# Redesigning a minibinder, side chain by side chain

Our target is the plasmid replication protein C C-terminal domain-containing protein from Hyphomicrobiales.

Target sequence: MLQACPQITDYGPGGRIDNWRDLMAAAVVVRTMLGVSSSAYEEACMAMGWENAATVIACILERGGHINSAGGYLRDLTRRTERGEFAVGPMLMALARGSVPGSRLVG

Starting minibinder: MKKIEVFKKKKEMYKKLKKGELTDKDIKEFIEFQKKNFKEEYKEKGLSKEKFKKDFKEMVKEFFKLIKKFQ

Structure prediction before any mutation:
Amino acid sequence: MLQACPQITDYGPGGRIDNWRDLMAAAVVVRTMLGVSSSAYEEACMAMGWENAATVIACILERGGHINSAGGYLRDLTRRTERGEFAVGPMLMALARGSVPGSRLVG
Amino acid sequence: MKKIEVFKKKKEMYKKLKKGELTDKDIKEFIEFQKKNFKEEYKEKGLSKEKFKKDFKEMVKEFFKLIKKFQ
């Protein structure tokens, strides 16, 4: 996960992310910066779970210059998750291909 | 280009936040900037003006909590 989304590490407690708790803390900072409302994030947590929602925030940060509205994008992903049409794994694989070719996505 | 400038501005504000270098002017500018972003999102998603006001108020509260945490 951090290999695909290295930028989120800067937002972790003490400038590092060692566990899911650190990732969640970083996601609070990042979603506030990106302008993602708490209501959008809470809906995402309900749809995909808090671990996956925090991971999606990390992915949005990593794609930052390519996303028009972080909050709107998260709302779209939440709706897709509710329909069974989104999973965080493929998103991570796509980012890893762009950042670190092939090493984590054997196959 | 507009998305790249928005993203760069947000990252610069975080750098100042971590250093304790945010001024009252910086805070005001960031809040106004985020307000414009929220308005665009809520308009595009067809969300009500009342939901915008509630959600933006909560975001501002969270931002000040972050400022306090890093100071």
């Amino acid at each position: 996960m951090l290999q695909a989304c290295p930028q989120i590490t800067d937002y972790g407690p003490g400038g590092r992310i060692d566990n899911w708790r650190d990732l969640m803390a970083a996601a609070v900072v990042v979603r506030t910066m990106l302008g993602v409302s708490s209501s959008a994030y809470e809906e995402a947590c309900m749809a995909m779970g808090w671990e996956n929602a925090a991971t999606v925030i990390a992915c949005i940060l990593e794609r930052g210059g390519h996303i028009n509205s972080a909050g709107g994008y998260l709302r779209d992903l939440t709706r897709r998750t509710e329909r069974g049409e989104f999973a965080v794994g493929p998103m991570l694989m796509a980012l890893a291909r762009g950042s670190v070719p092939g090493s984590r996505l054997v196959g | 280009m507009k998305k790249i400038e928005v993203f760069k501005k947000k990252k610069e504000m975080y750098k100042k936040l971590k250093k304790g270098e945010l001024t009252d002017k910086d805070i005001k500018e960031f809040i106004e900037f985020q307000k414009k972003n929220f308005k665009e999102e809520y308009k595009e998603k067809g969300l009500s003006k009342e939901k915008f006001k509630k959600d933006f108020k909560e975001m501002v509260k969270e931002f000040f909590k972050l400022i306090k945490k890093f100071q």

Every structure and every effect on binding here is inferred from a computational model, not measured.

## 1. E to P at position 41

In the presence of E to P at binder position 41, predicted binding drops sharply. E41, in helix 2, rests against target G71 and G72, hydrogen-bonds to the G72 backbone and forms a salt bridge with R75. With proline, the model cannot place the binder reliably. Proline lacks the charge and tends to disrupt helices, and either could be responsible. The starting design remains our incumbent, the best so far.

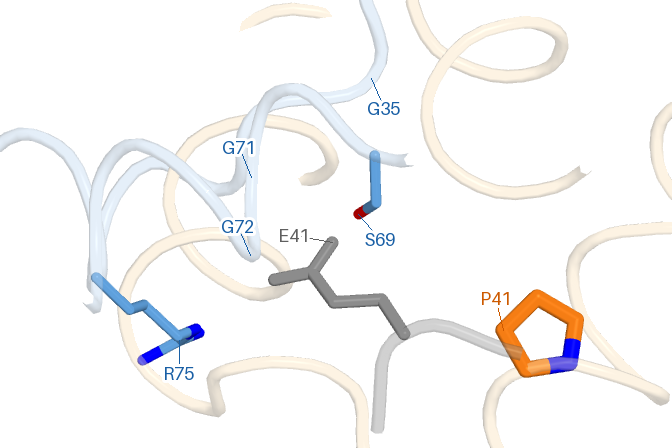
E to P at binder position 41, overlaid on the earlier pose, with the old side chain gray, the new one orange and target residues, including G71, G72 and R75, blue. These views use one predicted model apiece and draw its polar contacts as dashes; the text goes by what most predictions agree on, which may be fewer bonds.

## 2. E to Q at position 58

The binder with E to Q at position 58 is expected to bind about as avidly as the incumbent. Acid or amide, this helix 3 residue only grazes target S38, so its charge probably matters little. Elsewhere, binder K3 gains a hydrogen bond to target N68, while binder Y14 and Q34 lose theirs to the backbones of target D10 and T32. We keep E58.

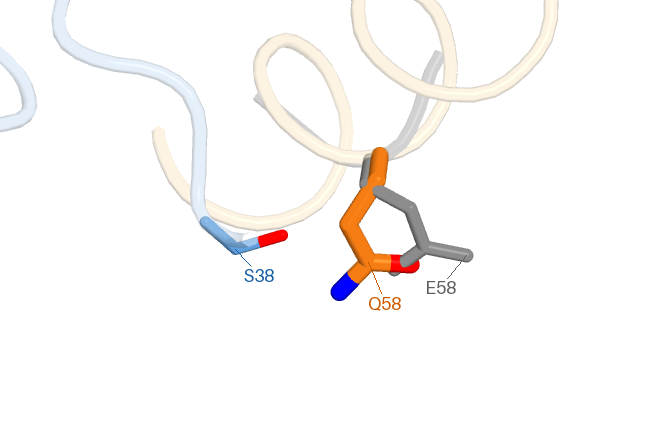
E to Q at binder position 58, beside target S38.

## 3. D to N at position 55

Once we change D to N at position 55, the binder is predicted to hold far more loosely. D55, in helix 3, sits against target S37, hydrogen-bonds to S39 and pairs with the positive charge of R75. The variant has no dependable bound structure. Notice that asparagine keeps nearly the same shape, which points to the charge as the important feature. D55 stays.

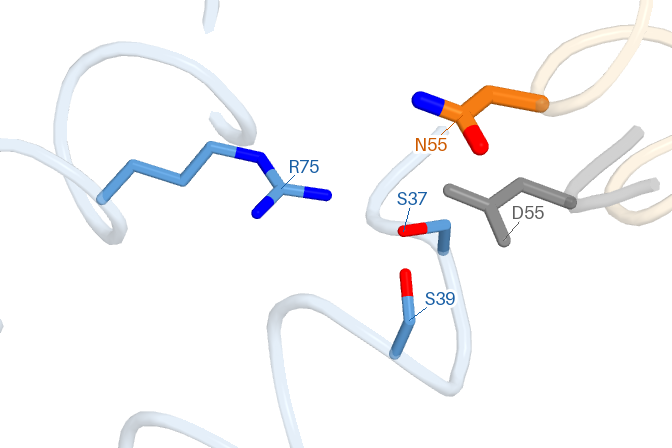
D to N at binder position 55, with target S37, S39 and R75.

## 4. E to Y at position 62

For E to Y at position 62, the computed verdict is a much looser binder. E62 reaches from helix 3 to form a salt bridge with target R31; with tyrosine, the docking becomes uncertain. A bulky, neutral ring presumably cannot stand in for that charge pair, and we set it aside.

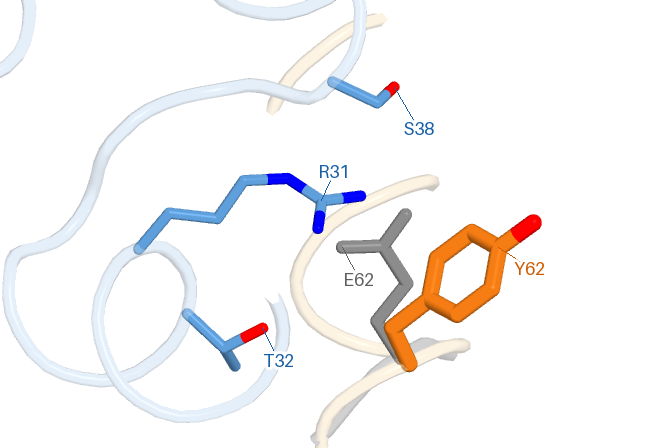
E to Y at binder position 62, overlaid on the earlier pose near target R31, T32 and S38.

## 5. E to M at position 41

The way I read the prediction, E to M at position 41 is a large loss for binding. Where glutamate meets target G71, G72 and R75, methionine gives no trustworthy arrangement. Methionine is comfortable in helices, so helix disruption alone seems unlikely to explain this position's sensitivity. Like proline, it lacks the carboxylate. We keep E41.

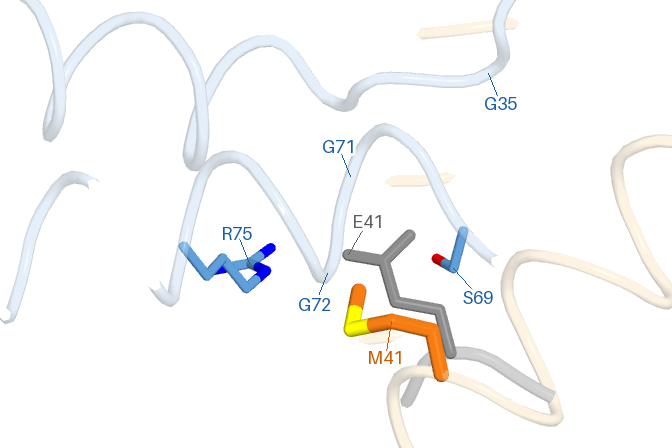
E to M at binder position 41, overlaid on the earlier pose near target G71, G72 and R75.

## 6. E to K at position 62

With E to K at position 62, modelled binding appears greatly diminished. The salt-bridge partner of target R31 becomes a positive residue, and the binder's placement is again uncertain. Repulsion may contribute, but neutral tyrosine also fares badly, so the missing acid is the simpler explanation. The incumbent stands.

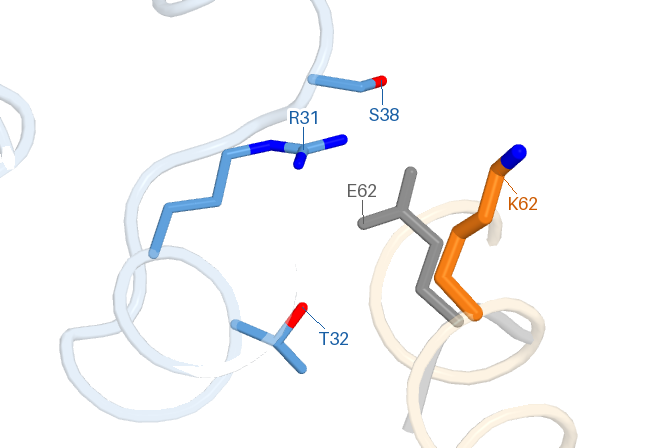
E to K at binder position 62, overlaid on the earlier pose near target R31, T32 and S38.

## 7. K to S at position 3

The binder with K to S at position 3 is expected to bind more avidly than the incumbent. K3, early in helix 1, leans on H66 and N68 in a target loop. Serine instead hydrogen-bonds to the backbone of target G65, and binder I4 now meets that glycine too. A short polar side chain may let the helix settle closer to the loop. This variant becomes the incumbent.

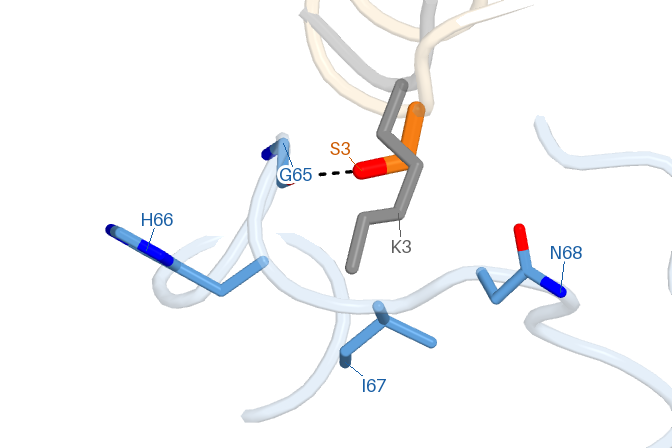
K to S at binder position 3, beside target G65, H66, I67 and N68.

## 8. K to E at position 18

Once we change K to E at position 18, the predicted grip loosens. K18, in helix 1, just brushes target D10, whereas glutamate makes no lasting contact, perhaps because the acids repel. Binder S3 gains contacts with target G65 and N68, but binder F7 leaves target L34, and binder K11 and Q34 lose hydrogen bonds to target Q7 and the T32 backbone. We retain K18.

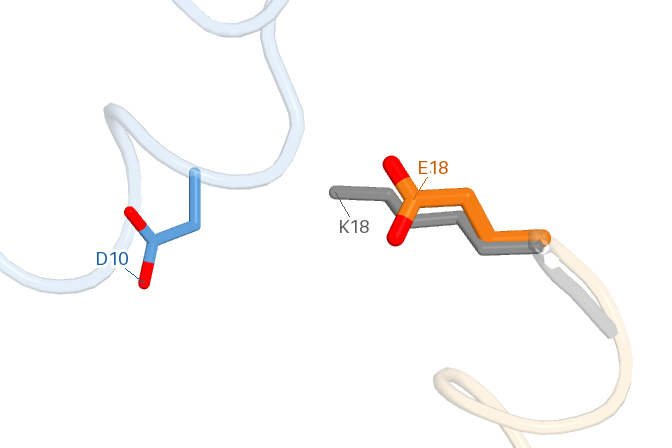
K to E at binder position 18, near target D10.

## 9. K to R at position 11

For K to R at position 11, the model says the binder is likely looser than the incumbent. K11, in helix 1, hydrogen-bonds to target Q7; arginine merely skims target Y11. Binder S3 gains packing against target G65 while binder I4 loses it, and binder F7 parts from target L34. The charge is unchanged, so I suspect lysine's geometry suits this spot better. K11 stays.

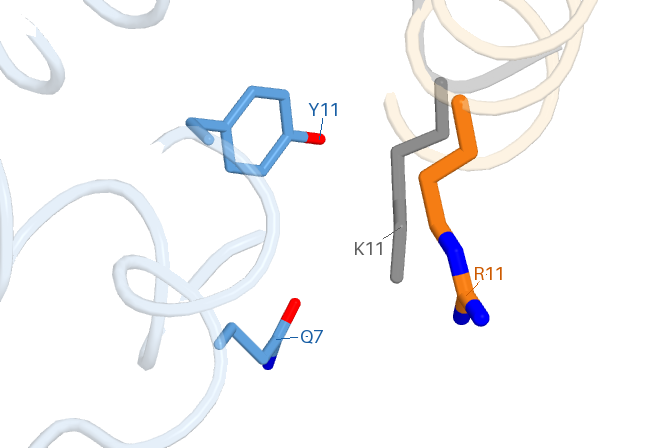
K to R at binder position 11, with target Q7 and Y11.

## 10. E to L at position 41

As I see it, E to L at position 41 is a heavy loss for predicted binding. Leucine cannot reproduce glutamate's salt bridge to target R75, and no convincing complex emerges. Proline, methionine and leucine now agree, suggesting that nonpolar bulk over target G71 and G72 is not enough. Again we keep E41.

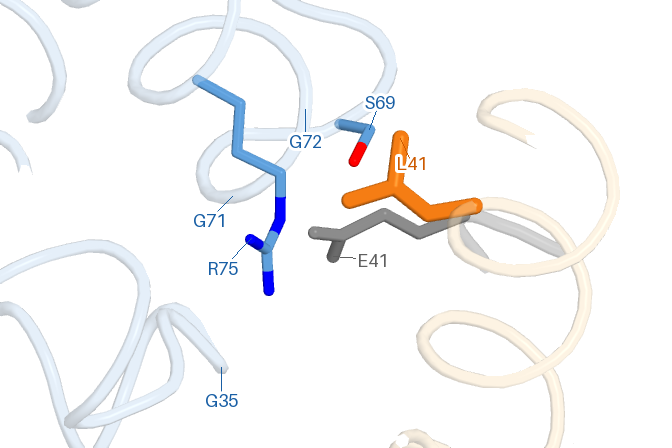
E to L at binder position 41, overlaid on the earlier pose near target G71, G72 and R75.

## 11. N to L at position 37

In the presence of N to L at position 37, computed binding appears enhanced. Neither side chain, here in helix 2, consistently touches the target, and binder Q34 actually loses its hydrogen bond to the target T32 backbone. So the contacts don't explain the gain. Leucine favors helices more than asparagine does and might steady the binder, but that is conjecture. We carry L37 forward alongside S3.

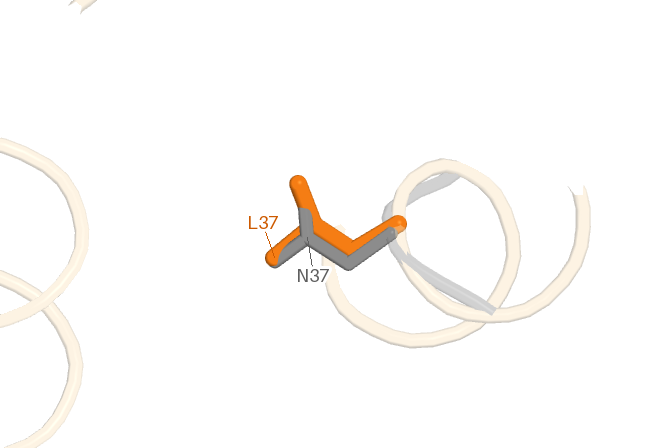
N to L at binder position 37, with no target residue near enough to draw.

## 12. F to Q at position 7

The binder with F to Q at position 7 is expected to bind far less avidly than the incumbent. F7 extends from helix 1 onto target L34, L61, G64 and G65. With glutamine, the model finds no reliable way to dock. A polar amide is plausibly a poor match for this surface of leucines and glycines, and F7 stays.

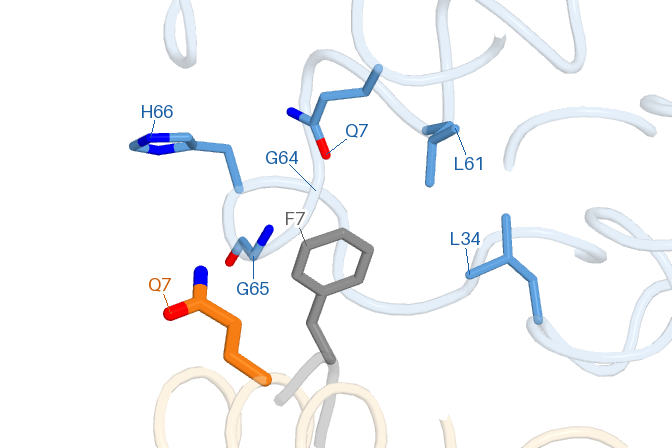
F to Q at binder position 7, overlaid on the earlier pose near target L34, L61, G64 and G65.

## 13. F to I at position 7

Once F to I at position 7 is in place, predicted binding is much looser. Isoleucine still reaches target G64 but gives up L34, L61 and G65. Added contacts from binder S3, Y14 and F30, to target G65, D10 and M33 respectively, don't make up for it. Together with glutamine, this suggests the site needs the ring's size and shape as well as its hydrophobicity. We keep phenylalanine.

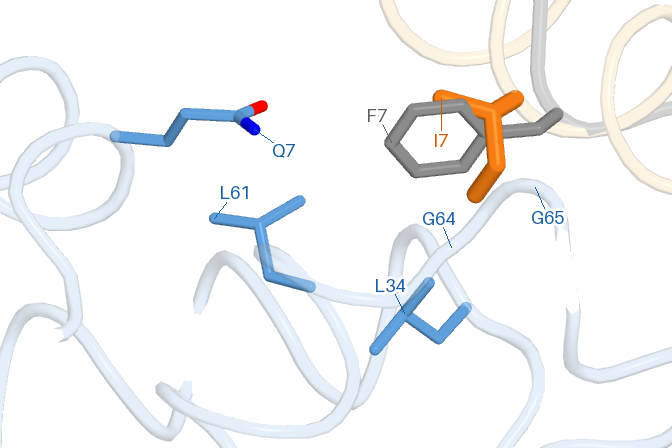
F to I at binder position 7, with target L34, L61, G64 and G65.

## 14. K to N at position 45

For K to N at position 45, predicted binding is about on par with the incumbent. K45, in helix 2, lies against target G72 and forms a salt bridge with D76. Asparagine hydrogen-bonds to target R79 instead, while binder M13 loses touch with target M33. One polar interaction may be replacing another, so not every salt bridge looks essential. With nothing gained overall, K45 stays.

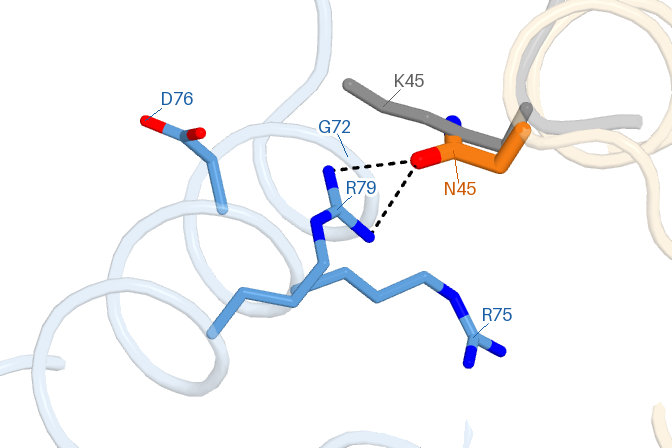
K to N at binder position 45, with target G72, D76 and R79.

## 15. K to I at position 11, Q to D at position 34, F to I at position 38

To my eye, combining K to I at position 11, Q to D at position 34 and F to I at position 38 is a non-event for predicted binding. In helix 1, position 11 trades its hydrogen bond to target Q7 for packing on M33. In helix 2, position 34 loses its bond to the target M33 backbone and only grazes G35, while position 38 shifts from target S37 to G35. Binder M59 also picks up target S37, and binder M13 leaves target M33. Gains and losses may cancel, but we can't separate them. None of these mutations is kept.

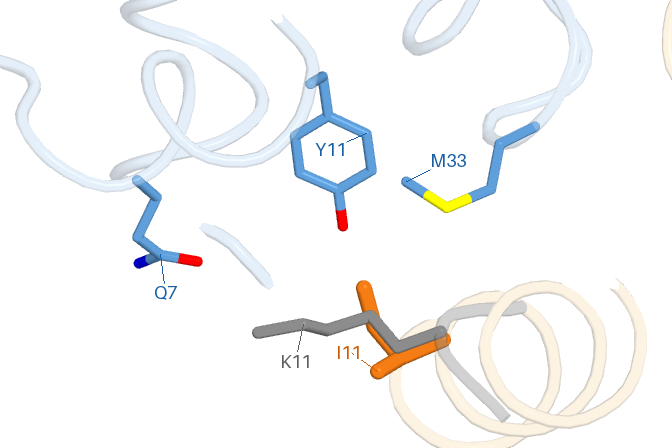
K to I at binder position 11, with target Q7, Y11 and M33.

## 16. L to A at position 66

With L to A at position 66, modelled binding falls steeply. L66, in helix 3, covers target V29 and T32, whereas alanine scarcely reaches V29. Binder F70 now contacts target Y11 and V29, but over in helix 1, binder F7, K11 and Y14 lose target G65, Q7 and V29 respectively. I infer that leucine's bulk supports the surrounding interface as well as its own patch. We retain L66.

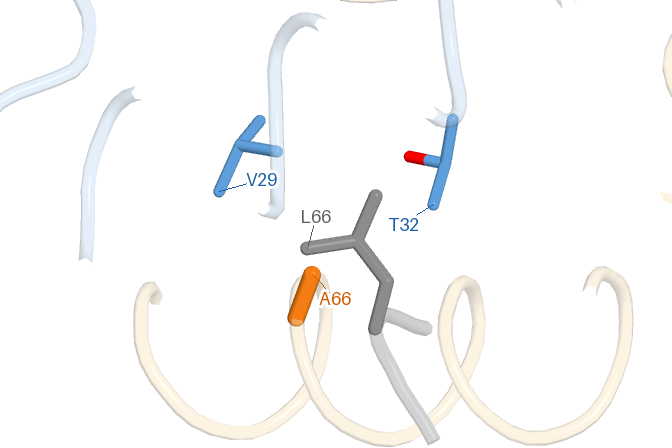
L to A at binder position 66, beside target V29 and T32.

## 17. I to M at position 4

The binder with I to M at position 4 should, by prediction, bind more avidly than the incumbent. Both side chains lie against target G65, but M4 adds a hydrogen bond between its own backbone and the glycine's. The side chain cannot make that bond itself; being unbranched and flexible, it may let the start of helix 1 line up better. M4 joins the incumbent.

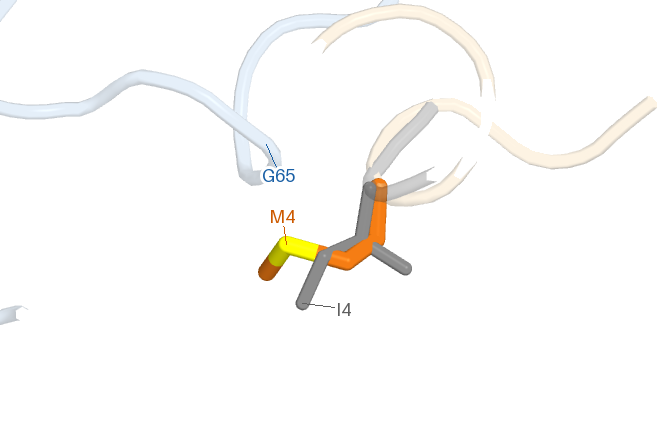
I to M at binder position 4, beside target G65.

## 18. L to M at position 17, M to H at position 59, E to D at position 62

Once we combine L to M at position 17, M to H at position 59 and E to D at position 62, the binder is predicted to hold more tightly. Position 17, in helix 1, has no persistent target contact before or after. In helix 3, M59 rests on target G35 and S37, whereas H59 rests on G35 and T32 and hydrogen-bonds to the T32 backbone. Binder D62 preserves the salt bridge with target R31, consistent with charge being what matters there.

Elsewhere, binder F38 gains target G35, binder M13 and D55 lose packing on target M33 and S37, and binder E41 loses its bond to the target G72 backbone. Histidine's new hydrogen bond is a tempting explanation, but no variant isolates it. We keep all three mutations.

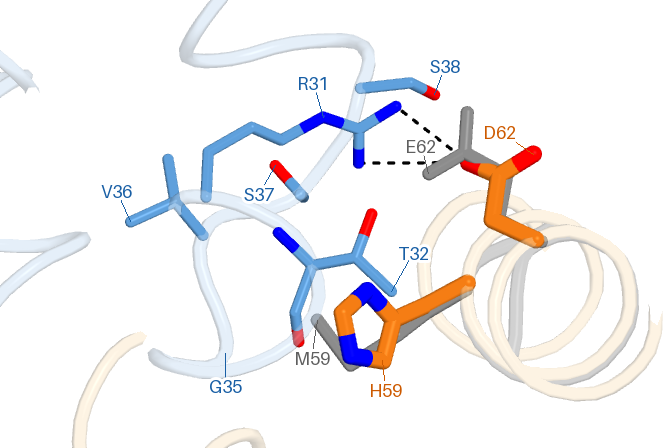
M to H at binder position 59 and E to D at position 62, with target R31, T32, G35 and S37.

## What this target wants

Our best design comes from variant 18 and is predicted to bind far better than the starting one. It carries S3, M4, M17, L37, H59 and D62.

Final sequence: MKSMEVFKKKKEMYKKMKKGELTDKDIKEFIEFQKKLFKEEYKEKGLSKEKFKKDFKEHVKDFFKLIKKFQ

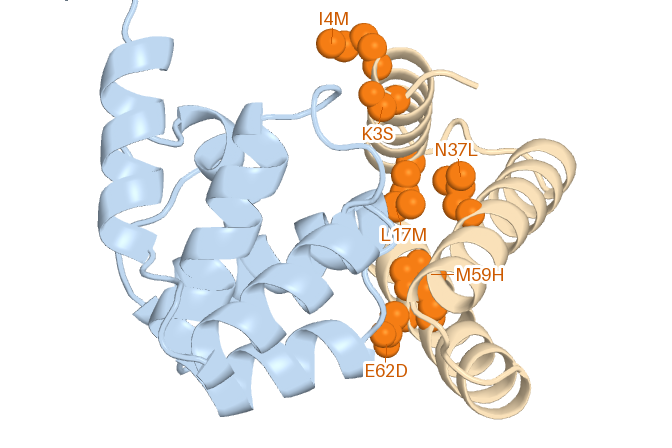
The whole final complex, with the target pale blue, the binder pale orange and the side chains that differ from the start as orange spheres.

So what should you take away? First, the predictions favor acids facing the target's arginines: binder E41 and D55 at target R75, and aspartate or glutamate at binder position 62 for target R31.

Second, they favor substantial hydrophobic side chains: the ring of binder F7 over target L34, L61, G64 and G65, and binder L66 over target V29 and T32. Binder K10, Y14 and Y42 also line the interface, though no variant tests them.

Third, they favor residues that allow hydrogen bonds to the target's backbone: a small polar serine at binder position 3 and a flexible methionine at 4, both beside target G65. Binder H59 fits that theme, with its own contribution unresolved, while L37 helps without any steady contact.

As for what to avoid, the predictions argue most strongly against removing those acids or shrinking binder F7 or L66, and also against arginine at binder position 11 or an acid at 18, near target D10.